# Substitutions in a minibinder against an acetolactate synthase regulatory subunit

A lone histidine is the only aromatic residue at the modelled binding site of the target, an acetolactate synthase 3 regulatory subunit domain protein from Sphingomonadales. It sits on an exposed strand beside a helix. All structures and outcomes here are computed, with no laboratory measurement behind them.

Target sequence: MRNAPDHARMFIEFAAAEGAMVRMLGLVERRGFIVHRAAMAEQPCGRRATLALTVEPRDESRSIDRLALQLGRLHGVGRVDHETALIREQAA

Starting 86-residue binder: SEAPPVFEYSADPEDSGESVARRLRELGVPEEEAEELRREAREIAERNLERRESLPPEEASRRFLRDIRRFLKRLSRARAKAAAAQ

In silico complex, binder last:
Amino acid sequence: MRNAPDHARMFIEFAAAEGAMVRMLGLVERRGFIVHRAAMAEQPCGRRATLALTVEPRDESRSIDRLALQLGRLHGVGRVDHETALIREQAA
Amino acid sequence: SEAPPVFEYSADPEDSGESVARRLRELGVPEEEAEELRREAREIAERNLERRESLPPEEASRRFLRDIRRFLKRLSRARAKAAAAQ
Repeated sequence: MRNAPDHARMFIEFAAAEGAMVRMLGLVERRGFIVHRAAMAEQPCGRRATLALTVEPRDESRSIDRLALQLGRLHGVGRVDHETALIREQAA
Repeated sequence: SEAPPVFEYSADPEDSGESVARRLRELGVPEEEAEELRREAREIAERNLERRESLPPEEASRRFLRDIRRFLKRLSRARAKAAAAQ
């Protein structure tokens, strides 16, 4: 069987508007990633938010870097950061 | 780290969702409604796990996103009602 799954953590800053969360999660799923965890925190102004994701590629052909670029092209999405190697420590 | 999350989803069956329920109660959502929202989030996660094992990925994803969209609308209404009552 496989070793522990490769998870990636992503942090997405975006303009808080109706439908934005579902559009981001939808893109993640359609690009072949499994969402394990999602948490959204709103800034005090209520106009901006951060989505923290934990995702797993369904197979090795999926690129987290490419996913991040695609997310950044969505309307209202600003900075997209990610960490992909820490869970397994094999990248160290 | 600034504000606690107002929405949280976890595929982990061990995650009870209690932190979000507690947050909702702090925002004025009645205990019964906060518990209903916590239970709904758990049911979404459970259904998603089952669907991913039995349905094509595209169909499982479509159903998951539909559940999430409905949940977010319900959550938004509960928060707005609680805020208006304060």

Binder residues V6, F7, Y9 and A11 form backbone hydrogen bonds along the target strand, from that histidine, H36, to M40. The binder's third helix lies against target M21, V22, L25 and G26. Each design is made from, and compared with, the best so far, called the incumbent.

## The paired strands and their flanking charges

Design 1 combines E8D in the binder's strand with D15N in its first helix, and is predicted to be tolerated. Position 8 loses its glancing contacts, and position 15 its salt bridge to target R37. The binder shifts, separating A11 from target H36, while binder R23 reaches target E42 and binder N48 and R52 meet H36. These gains may offset the losses. The starting design remains the incumbent.

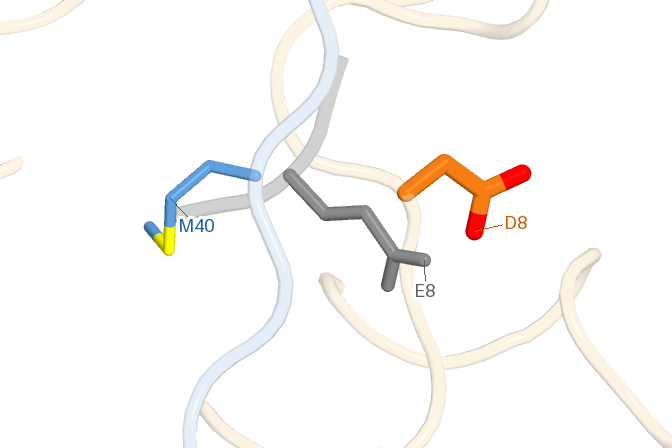
E8D near target M40, with the old binder laid onto the new pose; old side chains are gray, new ones orange and target residues blue. Only one of the repeated predictions is pictured each time, with dashes for its possible hydrogen bonds; the text goes by what most predictions agree on, which may be fewer bonds.

Design 2, with R79I in the third helix, is predicted to destabilize the complex. Arginine forms a salt bridge with target E42, whereas the shorter, uncharged isoleucine finds no lasting partner. The lost ion pair is the likely cost, and the substitution is dropped.

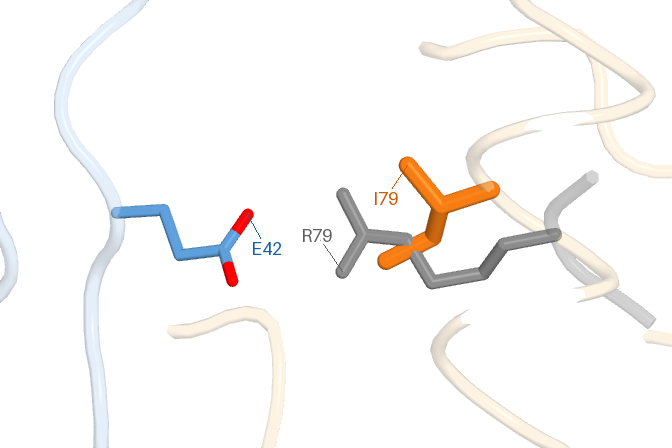
R79I beside target E42.

Design 3 carries E8Q, which is predicted to be neutral. The glutamate only grazes target R37, A38 and A39, and the glutamine grazes M40 in a different pose. Neither side chain appears to contribute much, and E8 stays.

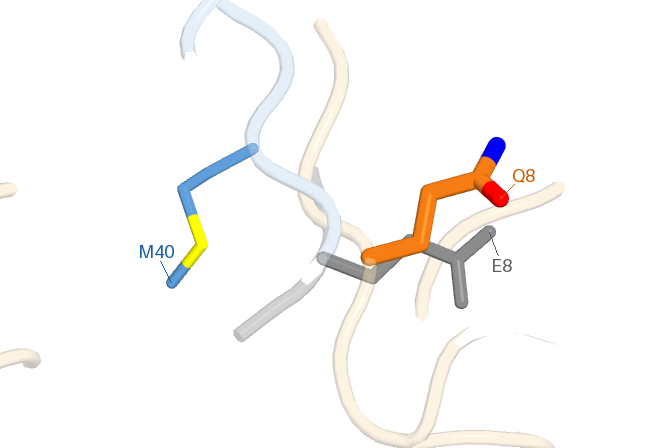
E8Q near target M40, with the old binder superimposed on the new pose.

In design 4, R79A is predicted to be damaging. The salt bridge to target E42 disappears again, as does the packing of binder V6 against that residue, although binder S61 now touches target E29. Both a branched and a small replacement fall short, suggesting that the charge and reach of R79 matter. It is retained.

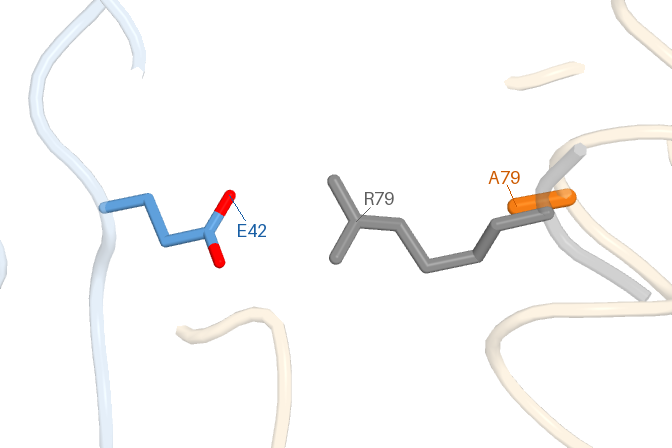
R79A beside target E42.

Design 5 introduces D15E and is predicted to be tolerated. Glutamate is one methylene longer but keeps the negative charge and the salt bridge to target R37, whose flexible side chain can probably accommodate either length. The incumbent stands.

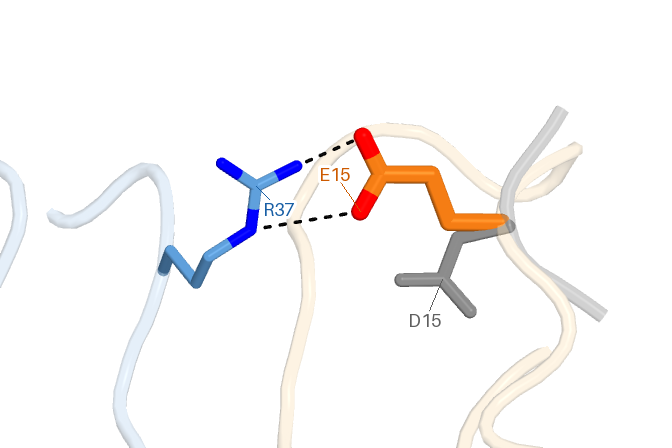
D15E with target R37.

Design 6 pairs P4R in the strand with A11M in the following loop, and is predicted to stabilize the complex. P4 only brushes target A41, whereas R4 forms a backbone hydrogen bond with target E42 and rests against P44. Unlike proline, arginine has a backbone NH and readily joins a sheet. M11 keeps the alanine's contacts with target H36 and extends to the hydrophobic I34. Elsewhere, binder S61 hydrogen-bonds to target E29, and binder F64 meets target V35. Either substitution could be responsible, and both pass into the new incumbent.

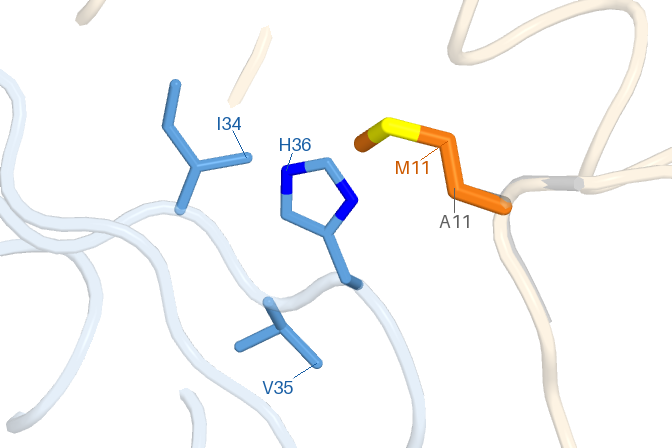
A11M with target I34, V35 and H36.

## The surroundings of target E29 and the binder's first helix

Design 7 places F64K in the third helix, with no predicted change in stability. Phenylalanine lies against target V35, while lysine hydrogen-bonds to that residue's backbone and forms a salt bridge with target E29. Binder R52 switches from E29 to target E56. One set of interactions seems to replace another of similar worth, and F64 stays.

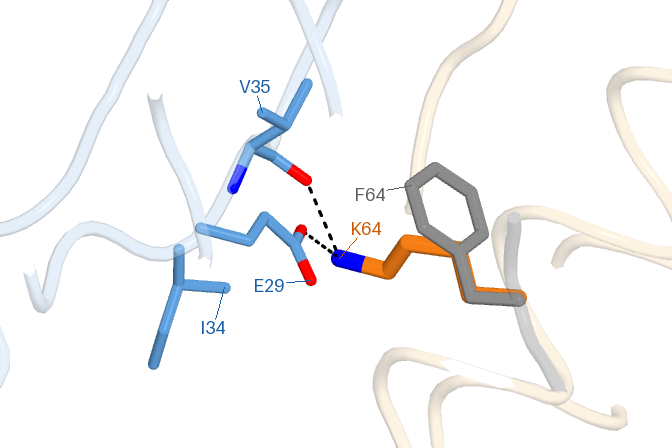
F64K among target E29, I34 and V35.

Design 8 joins S10D in the strand to R52K in the second helix, a pair predicted to be tolerated. D10 settles against target R37, which serine scarcely reaches. K52 gives up the arginine's contacts with target E29 and I34 and approaches the like-charged R37. In the shifted pose, binder M11 leaves target I34 and H36, while binder R23 pairs with target E42, perhaps in compensation. Neither substitution is kept.

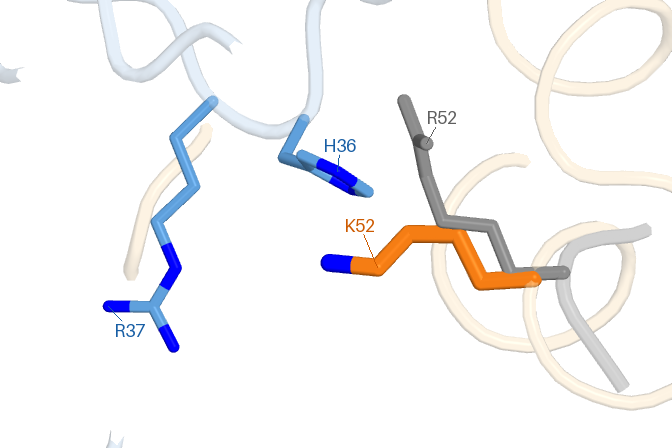
R52K near target H36 and R37, with the old binder laid onto the new pose.

In design 9, the third-helix substitution S61K is predicted to destabilize the complex. Serine hydrogen-bonds to target E29. Lysine lies against E29 and R30 but forms no salt bridge, so an opposite charge nearby does not guarantee pairing. The short hydroxyl probably fits this spacing better, and S61 remains.

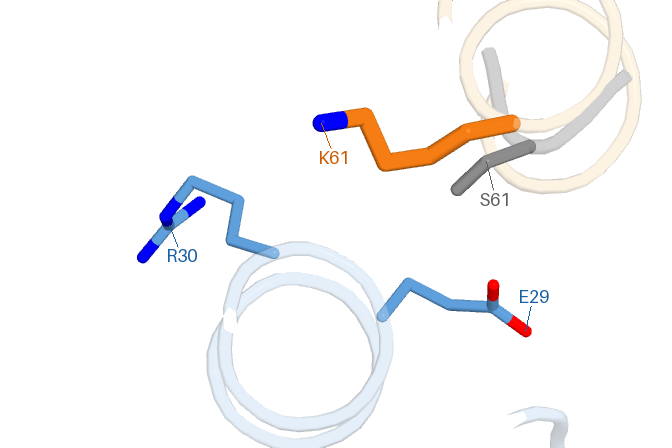
S61K with target E29 and R30.

Design 10 makes the first-helix substitution R23V, which is predicted to be advantageous. Neither residue has a persistent target contact, and the only other change is that binder F7 parts from target A38. The contacts do not explain the gain. This design becomes the incumbent.

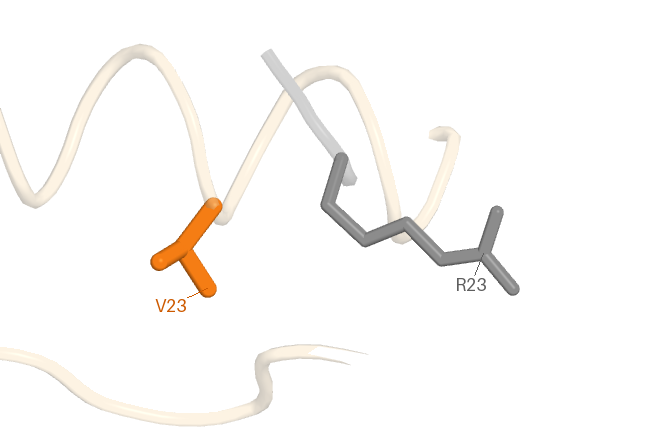
R23V, with no target residue close enough to draw.

## The hydrophobic face and the rim at target R58

Design 11 combines E8K in the strand with L72K in the third helix, and is predicted to be severely damaging. In the incumbent, E8 rests on target A39 and L72 on target M21, but the variant cannot be placed reliably. A charge forced into the hydrophobic contact with M21 is a plausible cause, though the charge reversal at position 8 may contribute. Both are discarded.

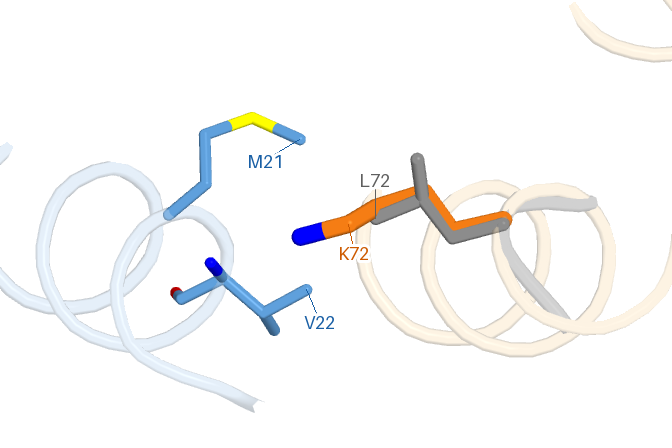
L72K near target M21 and V22, with the variant laid onto the earlier design's pose.

Design 12 carries R52K alone and is predicted to be tolerated. Lysine preserves the salt bridge to target E29 and leans on target R58 in place of I34. Binder F64 moves from target V35 to E29. Either positive side chain appears adequate despite the like charge of R58, and the incumbent is unchanged.

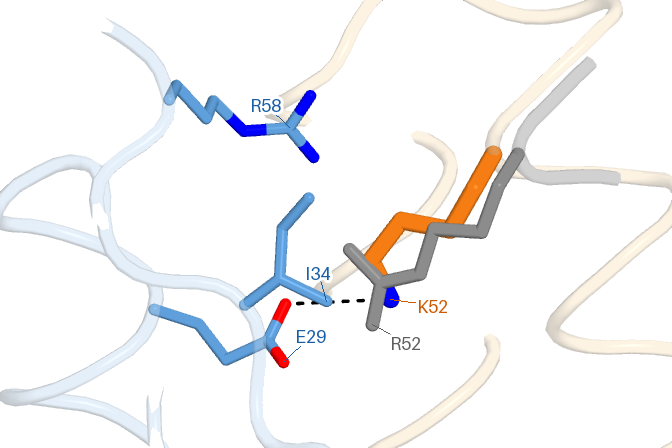
R52K with target E29, I34 and R58.

In design 13, P57L at the start of the third helix has no appreciable predicted effect. Leucine touches target R58 as proline does, while binder F64 loses contact with target V35. This rim position seems to accept either nonpolar residue, and P57 stays.

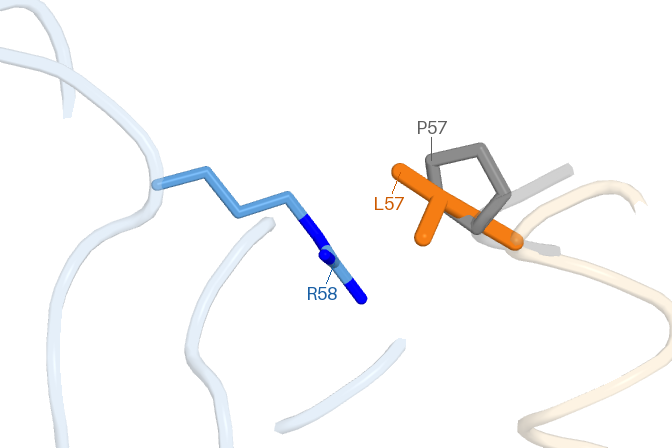
P57L beside target R58.

Design 14 brings together F7Y and L72F, which are predicted to be tolerated. Y7 maintains the packing against target M21 and M40 and the backbone hydrogen bond to M40, while F72 still meets M21. The flexible methionines probably adapt to the larger side chains. Neither substitution is carried forward.

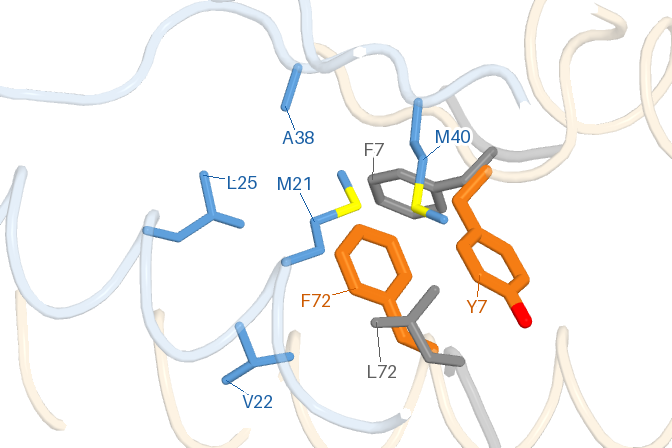
F7Y and L72F with target M21, V22, L25, A38 and M40.

Design 15 reverses a third-helix charge with R69E and is predicted to be neutral. The incumbent's arginine only skims target V22, whereas glutamate packs against it. Valine offers no charged partner, which may explain the indifference to sign. R69 is retained.

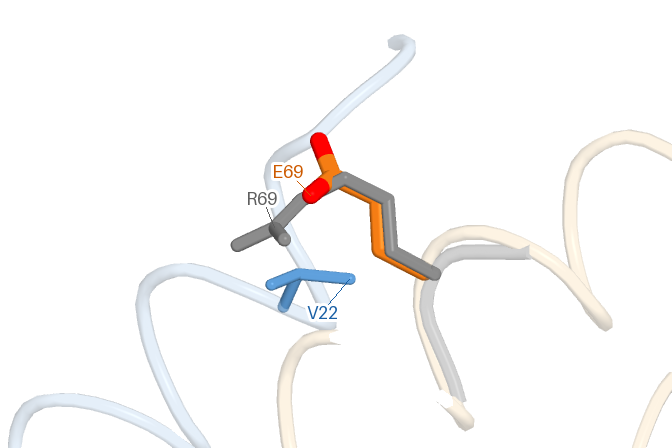
R69E beside target V22.

In design 16, R52Y is predicted to be damaging. Tyrosine contacts target I34 and R58, but offers target E29 a hydrogen bond in place of a salt bridge. Since lysine is tolerated here, the missing positive charge is a likely cause. The incumbent stands.

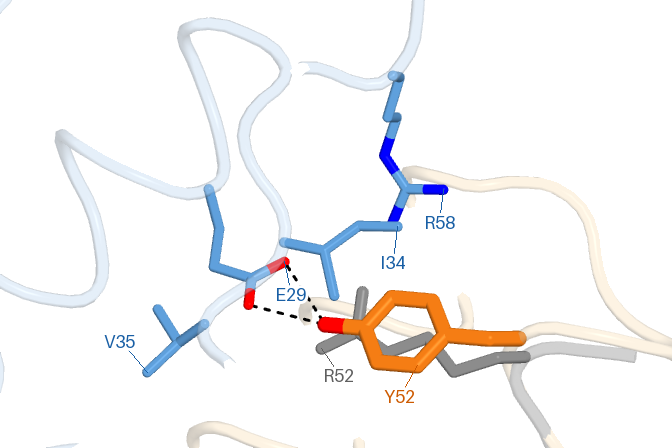
R52Y with target E29, I34, V35 and R58.

Design 17 couples R52Y with I68K in the third helix, and is predicted to destabilize the complex greatly. No dependable pose emerges, so the new contacts are unknown. The loss exceeds that of R52Y alone, implicating I68K at least in this combination. Although I68 only brushes target L25, lysine could disturb that hydrophobic region or the binder's own packing. The pair is dropped.

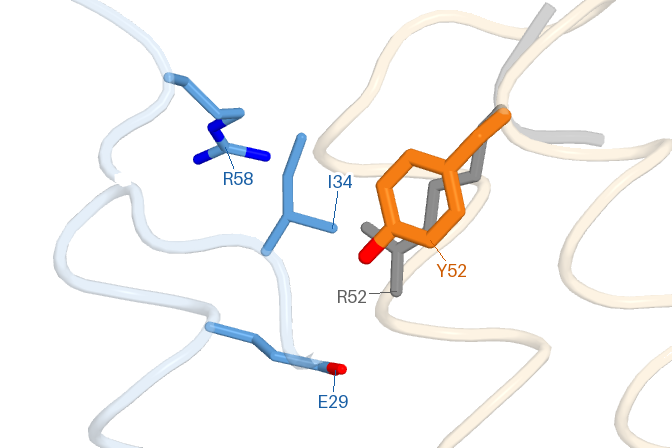
R52Y with target E29, I34 and R58.

Design 18 introduces F7I in the strand, which is predicted to be damaging. Isoleucine still touches target M21 and M40 and keeps the backbone hydrogen bond. Binder V6 gains target A41, and binder F64 loses target V35. These changes give no clear explanation, but the tolerance of tyrosine in design 14 suggests that an aromatic ring fills the space better. F7 stays.

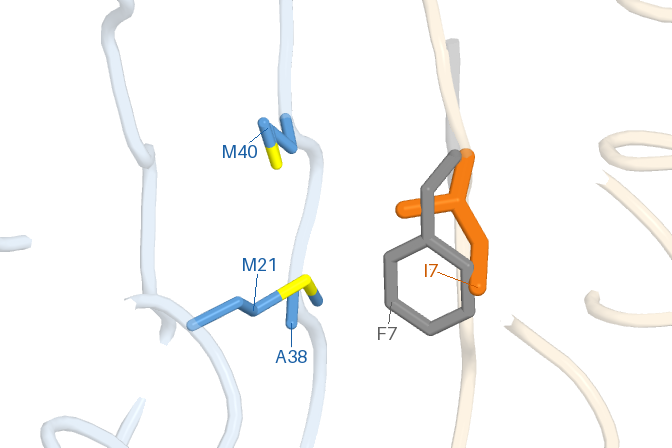
F7I with target M21, A38 and M40.

## The interface as a whole

The best overall is design 10, carrying P4R, A11M and R23V. Its interface is modelled with confidence, and it is predicted to be a large improvement on the start.

Final sequence: SEARPVFEYSMDPEDSGESVARVLRELGVPEEEAEELRREAREIAERNLERRESLPPEEASRRFLRDIRRFLKRLSRARAKAAAAQ

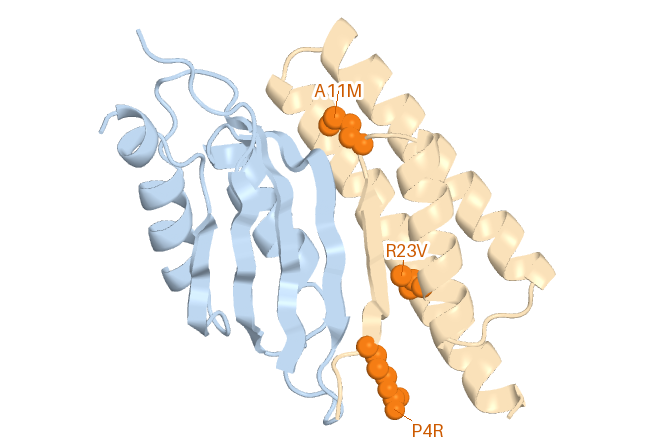
The final complex, with the target pale blue, the binder pale orange and side chains that differ from the start as orange spheres.

The predictions favor a binder whose positions 4, 6, 7, 9 and 11 pair through the backbone with the target strand from H36 to E42. Arginine at 4 and methionine at 11 are favored as a pair. Target M21 and M40 appear best served by an aromatic residue at binder position 7, with a large hydrophobic residue at 72 also covering M21. Binder L65, which is never varied, covers target L25 and G26. Valine is favored over arginine at binder position 23, without an evident contact to explain it.

Around this center, the predictions favor arginine at binder position 79 for target E42, and a positive residue at 52 with serine at 61 for target E29. Binder positions 15, 57, 64 and 69 accept the replacements tried. The changes to avoid, by these predictions, are removing the charge at 52 or 79, exchanging the ring at 7 for isoleucine, and placing lysine at 61. Lysine at the hydrophobic positions 68 and 72 also looks unfavorable, although each appears only alongside another substitution.